# Changing a minibinder against a YceI-like protein

A methionine in one of the target's helices lies among leucines, with acidic side chains elsewhere in the site. The target is a lipid/polyisoprenoid-binding YceI-like domain-containing protein from Chitinophagaceae, and its partner is a 92-residue minibinder.

Target sequence: MNMKNILLFILAATIGTTTFSQKVFNTRTGKITFFSSAPLEDIEAKNNAVTSQLFTANGQYNFEMNIKDFHFENDLMEEHFNEDYLHSDKIPKAYFKGTITNLRDINFAKDGVYNASVKGSLTIHGVTREIVQNGTIEIRGGKAIARSKFKVQRKDYNIGGSLASKMISDTVEITIDCTYD

Starting binder: MISATVKRPNGNYVKIETNKYPEHNAYGVKVSEAYEENGKEKEIKVPLLSAVKIKPDMTKEEIEKIWEKVGKLALELIEEAVKEVEEEIKKQ

Computed backbone of the complex, before any changes:
Amino acid sequence: MNMKNILLFILAATIGTTTFSQKVFNTRTGKITFFSSAPLEDIEAKNNAVTSQLFTANGQYNFEMNIKDFHFENDLMEEHFNEDYLHSDKIPKAYFKGTITNLRDINFAKDGVYNASVKGSLTIHGVTREIVQNGTIEIRGGKAIARSKFKVQRKDYNIGGSLASKMISDTVEITIDCTYD
Amino acid sequence: MISATVKRPNGNYVKIETNKYPEHNAYGVKVSEAYEENGKEKEIKVPLLSAVKIKPDMTKEEIEKIWEKVGKLALELIEEAVKEVEEEIKKQ
């Protein structure tokens, strides 16, 4: 083995290692809003303390949030949400663990707005459901912004019963707006 | 003000109550389930609550309409609870 071949192997290994060490987009201040229509007063809550990571190398995509970080304009409904619907003292977190399924369509090194499809496990109220959802990832100056709007059925997560359908919608709309560091 | 109970075949009851919550500046309707033991009510299930915030800039007419909507929802909940109990009886 000559010196030229050893140098090429070392360079290729170095390049390969650097290439596979792609950026991880992080935030601890991600924004998630939920909305549910109701006959008396519509329910909207905002969480500005969502933790999220997006691993560009393999498309792994995670979200984690404390239920108590969801804030309501109506403080009576906030108290009720935590104590009676979500039981946040016992089940303090919701989270998602998944993967971008169209990773090849997203160039994280080039500014632009990319469609993203995400598949994974959503856990709310201790109940896990597999979901597929769509959104966008905007790349601007090496930073990312993720946006999505989708619906979940509260009954799929054991939130409320049949009488609750008269008091709040079965459908909850989720809006994601996360700016990564 | 509405306060109603709907008794299940097993002796437990669904309680539907309208209330004004002055600490929260809100009007609402609560649904709970309970039973009576030695003259005391024991709650079985965590209550369900729907409420409207009363804001300082609301007129008396607006607040009265909110209370009417709370009452109407309570009546609808009573009807639904009765239907649930009737279906439970039919399954006996």

Every structure and outcome here is a computed prediction, unverified by experiment.

That methionine is the target's Met167. The binder lays its fourth strand across the site, while its helix meets the target's Leu40 and Leu163. Each design alters the running best, initially the starting binder, and is compared with it. All changes are to binder residues.

## Leu48→Glu + Ser50→Lys + Lys55→Tyr + Lys69→Val

What do these changes do to predicted binding? They impair it severely.

No reliable bound arrangement emerges. Leu48 and Ser50 normally rest against the target's Met167, and Lys55 pairs with the target's Glu73. Putting charges on a greasy patch while removing a salt bridge is a plausible cause, though the effects cannot be separated.

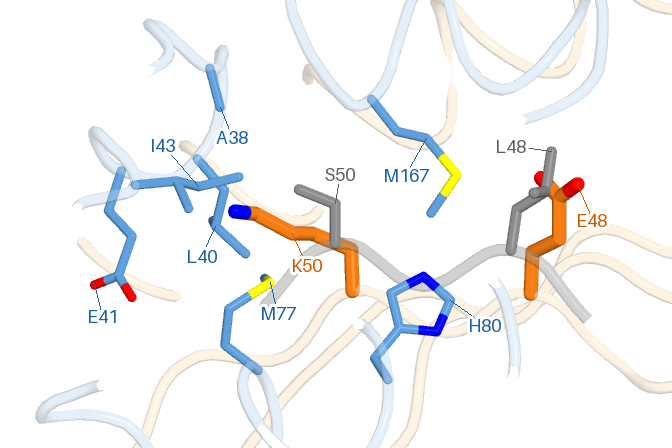
Leu48→Glu and Ser50→Lys near the target's Leu40, His80 and Met167, with old side chains gray, new ones orange and target residues blue. These views use one predicted model apiece and draw its polar contacts as dashes; the text goes by what most predictions agree on, which may be fewer bonds.

## Ser50→Tyr

Suppose Ser50 becomes tyrosine: is binding predicted to drop? No, it stays about level.

The ring keeps the target's Met167, reaches its Ala38, Pro39, Leu40 and Ile43, and hydrogen-bonds to that loop's backbone. However, the binder's Val70 and Leu73 lose Leu40, which may cancel the benefit. Serine stays.

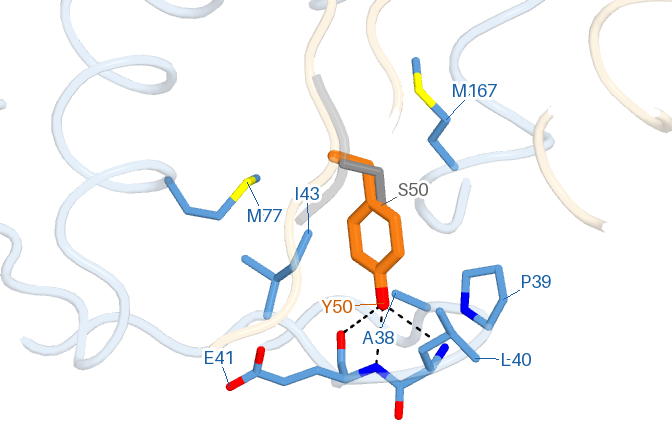
Ser50→Tyr beside the target's Pro39, Leu40, Ile43 and Met167.

## Glu80→Met

Does Glu80→Met make the binder stick better? No, predicted binding barely moves.

This helix position already touches the target's Leu163, and methionine adds the target's Lys166. Either long side chain apparently serves, and glutamate remains.

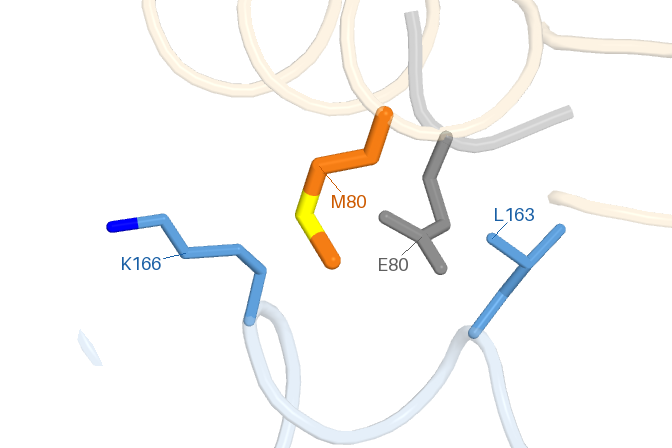
Glu80→Met with the target's Leu163 and Lys166.

## Pro47→Arg + Ala51→His + Val70→Arg + Glu84→Met

Does this set weaken or strengthen modelled binding? It weakens it greatly.

The model cannot place the binder with confidence. Histidine may crowd the spot where Ala51's backbone bonds to the target's Asn74. Arg70 brings charge to a position facing the target's Leu40, and Met84 cannot keep the side-chain hydrogen bond to the target's Ser162.

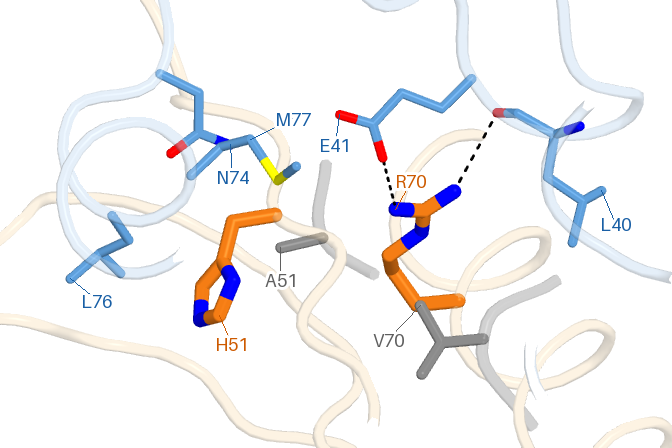
Ala51→His and Val70→Arg near the target's Leu40, Asn74 and Met77.

## Leu75→Glu

Does the Leu75→Glu design gain or lose predicted affinity? It gains, and becomes the running best.

Neither side chain makes lasting contact with the target, so the interface offers no explanation. Glutamate may simply suit this part of the binder's helix better.

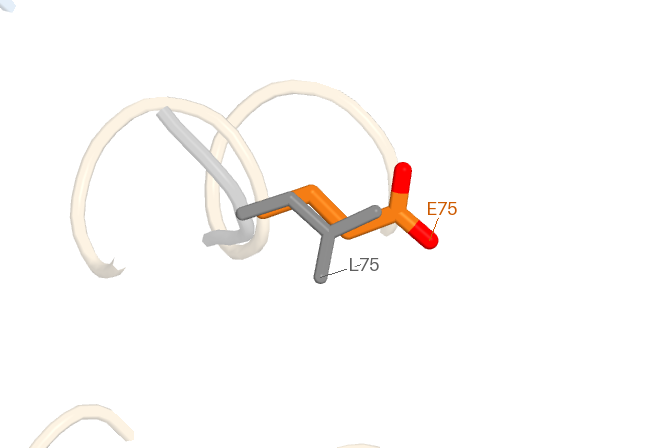
Leu75→Glu, with no target residue near enough to draw.

## Leu73→Tyr

Is expected binding lower or higher after Leu73→Tyr? It is essentially the same.

Tyrosine keeps the target's Pro39 and Leu40 and adds hydrogen bonds to the backbone of its Lys166 and Met167. Further along the helix, the binder's Glu80 trades the target's Leu163 for Lys166, and Glu84 releases the target's Ser162. The exchange looks even, and leucine stays.

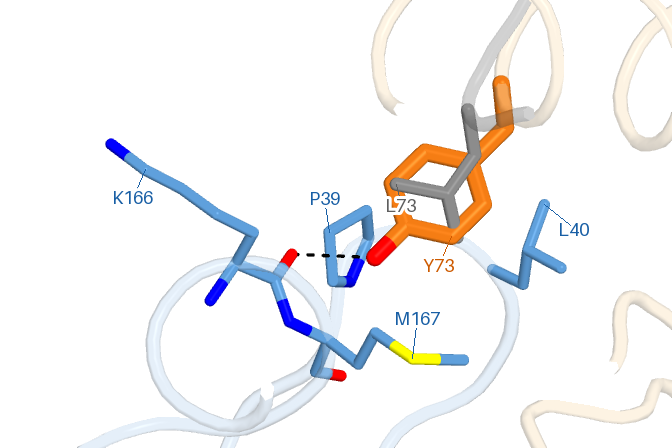
Leu73→Tyr among the target's Pro39, Leu40, Lys166 and Met167.

## Tyr21→Leu

And Tyr21→Leu? It impairs predicted binding.

Tyrosine reaches from the second strand to the target's Leu76, whereas leucine appears too short. The binder's nearby His24 also loses its hydrogen bond to the target's Asp75, suggesting that the ring supports this whole corner.

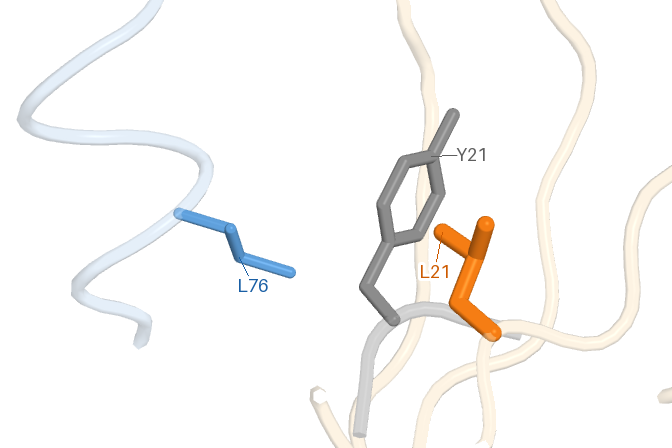
Tyr21→Leu beside the target's Leu76.

## Val70→Ile

If isoleucine replaces Val70, is binding expected to fall? No, it holds steady.

Both branched side chains lean on the target's Leu40, and the extra carbon finds no new partner. Valine is retained.

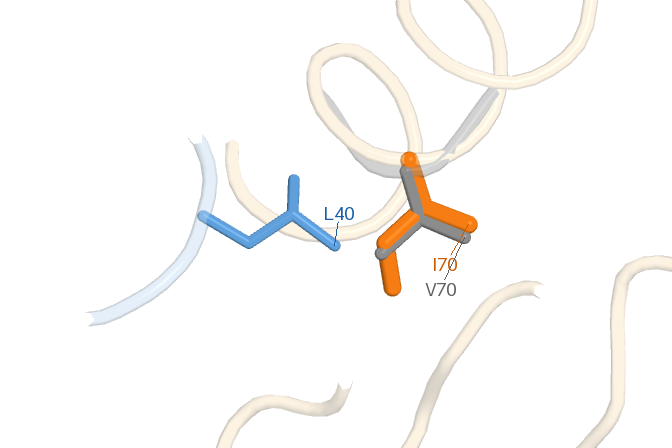
Val70→Ile beside the target's Leu40.

## Val14→Asn + His24→Leu + Val46→Lys + Val70→Tyr

Do these changes improve the binder's grip? No, predicted binding is far worse.

No dependable complex results. Leu24 cannot reproduce histidine's hydrogen bond to the target's Asp75, and Tyr70 may be too bulky beside the target's Leu40. Lys46 might seem a good match for the target's Asp84, but this combination cannot test that.

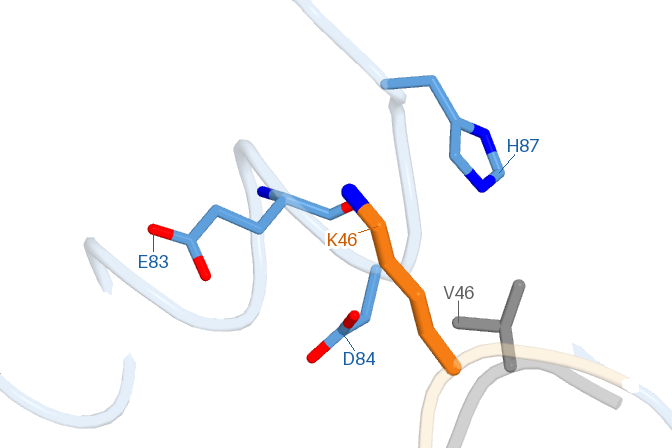
Val46→Lys near the target's Glu83, Asp84 and His87, with the variant laid onto the earlier design's pose.

## Val46→Glu + Ser50→Gln

Does this pair weaken or strengthen predicted binding? It strengthens it, giving a new running best.

Position 46 leaves the target's Asp84 and hydrogen-bonds to its His87. Gln50 keeps the target's Met167, adds its Leu40 and bonds to the backbone of its Glu41. Glutamine's length and polar tip seem suited to this mixed surface, but either change could be responsible.

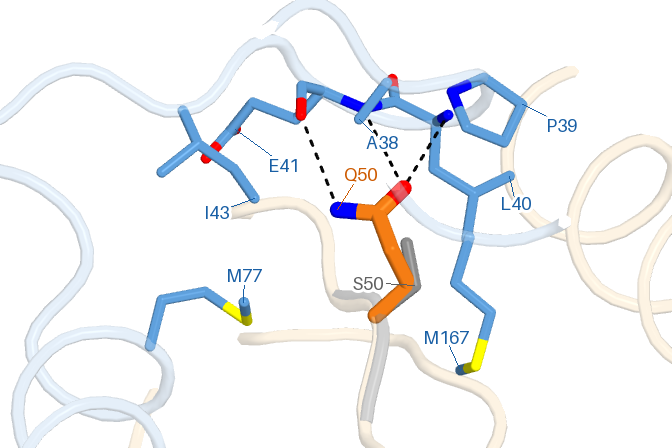
Ser50→Gln near the target's Leu40, Glu41 and Met167.

## Glu46→Val + Ala51→Gly + Lys53→Pro + Lys69→Ala

Does this design gain or lose computed affinity? It loses a great deal.

Proline has neither a backbone NH nor a charge, and position 53 forfeits both its backbone bond to the target's Glu41 and its salt bridge to the target's Asp75. Gly51 still bonds to the target's Asn74 but may loosen the strand. Val46 gives up the target's His87. Proline is the likeliest culprit, though it is not tested alone.

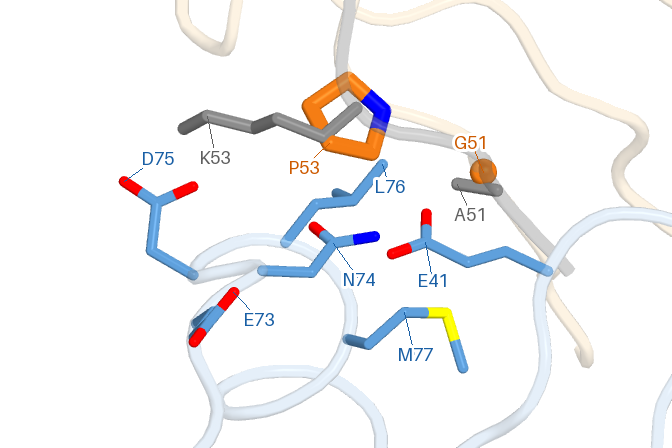
Ala51→Gly and Lys53→Pro near the target's Glu41, Asn74 and Asp75.

## Lys60→Pro

Is modelled binding lower or higher with Lys60→Pro? Neither, and lysine stays.

Both residues sit clear of the target. The position lies early in the binder's helix, where proline is often tolerated.

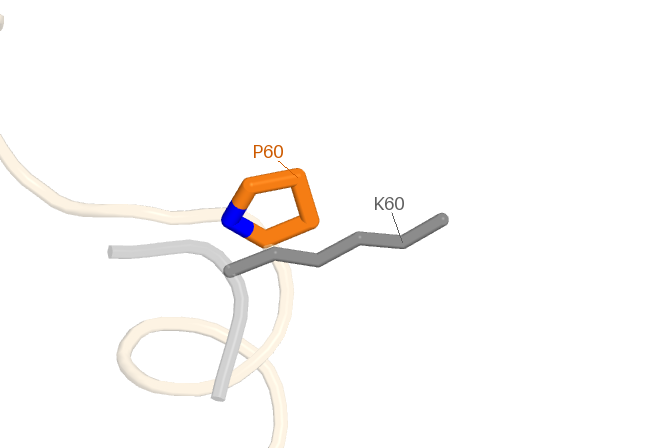
Lys60→Pro, with no target residue within drawing range.

## Ser32→Ala + Glu46→Val + Pro47→Leu + Ile66→Val

What happens to predicted binding here? It improves, and these changes are carried forward together.

Val46 returns to the target's Asp84, which Leu47 leaves to graze the target's Tyr85 and Ala164. Positions 32 and 66 have no lasting target contact. Elsewhere, Gln50 swaps the target's Met167 for Ile168, Val31 gains the target's Leu163, and the binder's Glu84 pairs with the target's Lys166. The binder seems to settle differently, and no single change can claim the credit.

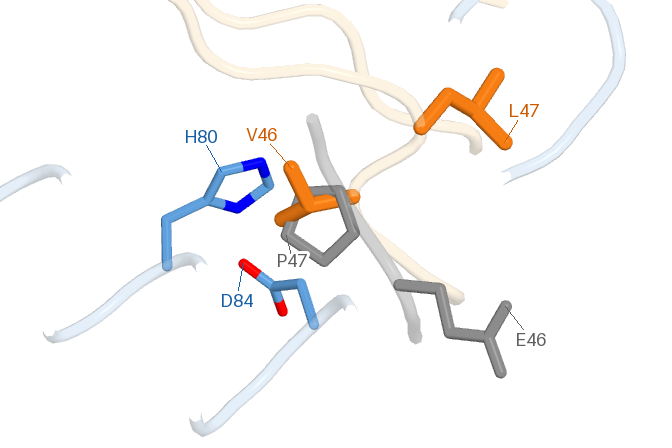
Glu46→Val and Pro47→Leu near the target's His80 and Asp84, with the old binder laid onto the new pose.

## Gln50→Ile + Val52→His + Leu73→Glu + Glu84→Asp

With these substitutions, is binding predicted to drop? Yes, sharply.

Positions 50 and 52 both leave the target's Leu40, for its Met167 and Glu41 respectively, and the binder's new Glu73 puts a charge against that leucine. The shortened side chain at 84 loses its bonds to the target's Ser162 and Lys166. Lys53's backbone bond to Glu41 also goes, so the damage looks widespread.

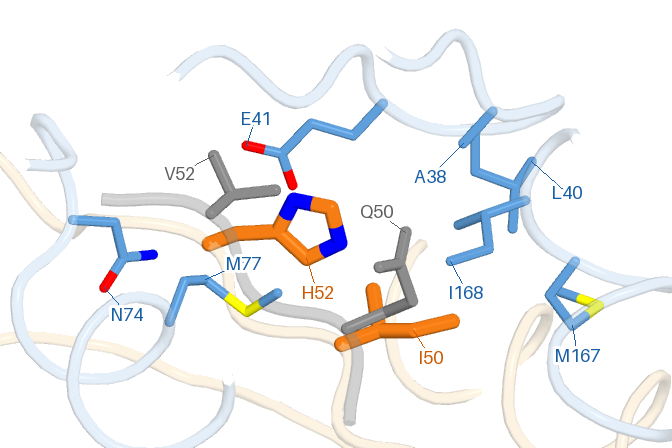
Gln50→Ile and Val52→His near the target's Leu40, Glu41 and Met167.

## His24→Gly + Leu48→Tyr + Lys53→Leu + Leu73→Arg

Does this combination help the binder hold on? No, predicted binding worsens.

Gly24 and Leu53 both abandon the target's Asp75, and Tyr48 loses the target's Ala164. Arg73 adds a hydrogen bond to the backbone of the target's Met167, apparently too little to compensate.

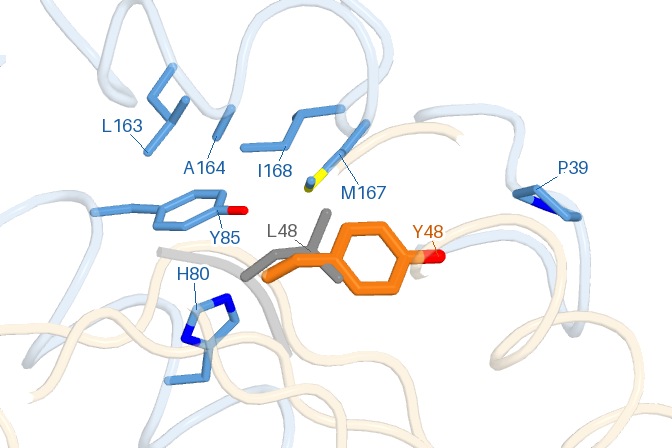
Leu48→Tyr among the target's Tyr85, Ala164, Met167 and Ile168.

## Ala26→Arg + Ala51→Ser

Do these changes weaken or strengthen expected binding? They weaken it.

Arg26 forms a salt bridge with the target's Glu41, and both new side chains' positions hydrogen-bond to the target's Asn74. Meanwhile, Leu48 loses the target's Ala164 and Gln50 its Ile168. The added polar contacts may come at the expense of nonpolar fit.

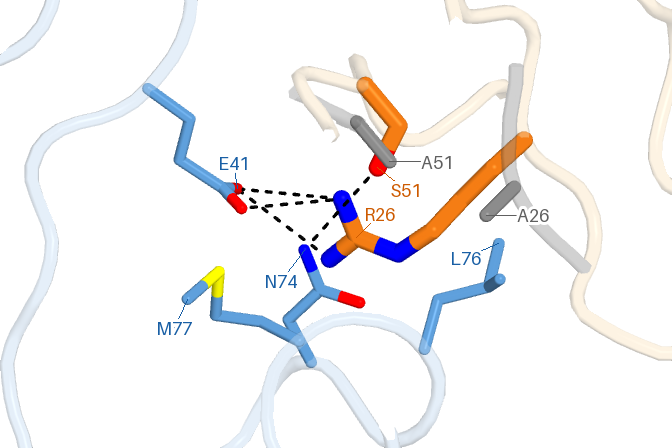
Ala26→Arg and Ala51→Ser near the target's Glu41, Asn74 and Leu76.

## Val70→Leu

Does Val70→Leu gain or lose predicted affinity? It loses affinity.

Leucine presses on the target's Leu40, which valine now only brushes, so contacts alone do not explain the decline. Since isoleucine was tolerated in an earlier background, branching close to the backbone may fit better here.

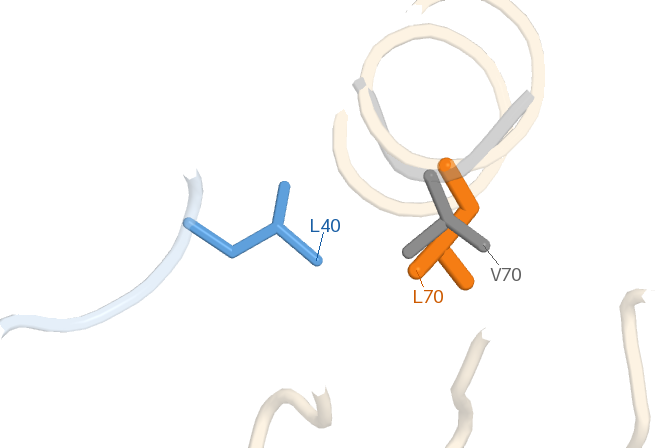
Val70→Leu beside the target's Leu40.

## What this target wants

The best design overall carries Ser32→Ala + Pro47→Leu + Ser50→Gln + Ile66→Val + Leu75→Glu. It is predicted to bind far better than the starting binder, with a confidently modelled interface.

Final binder: MISATVKRPNGNYVKIETNKYPEHNAYGVKVAEAYEENGKEKEIKVLLLQAVKIKPDMTKEEIEKVWEKVGKLAEELIEEAVKEVEEEIKKQ

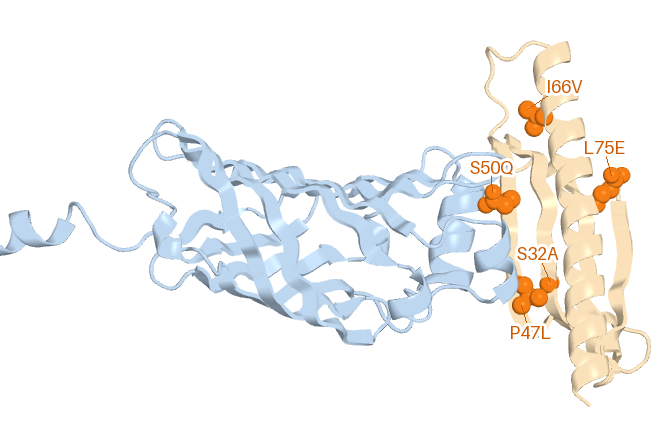
The final complex, with the target pale blue, the binder pale orange and side chains that differ from the start as orange spheres.

The predictions favor an intact fourth strand, with Ala51 and Lys53 bonding through their backbones to the target's Asn74 and Glu41. They favor nonpolar cover around it: the binder's Leu48 and Leu77 on the target's Met167, Val52 and Leu73 on its Leu40, and Leu49 and the long ring of Tyr21 on its Leu76. Glutamine fits at 50, and valine or isoleucine at 70.

The favored polar partners are the binder's His24 and Lys53 for the target's Asp75, Lys55 for its Glu73, and glutamates at 80 and 84 for its Lys166, although methionine is tolerated at 80.

Leucine at 21 or 70 is predicted to hurt. Charges at 48, 70 or 73, proline at 53 and replacements for Ala51 are also suspect, though they appear only in combinations. Extra contacts alone do not reliably raise predicted affinity, while a change away from the interface can.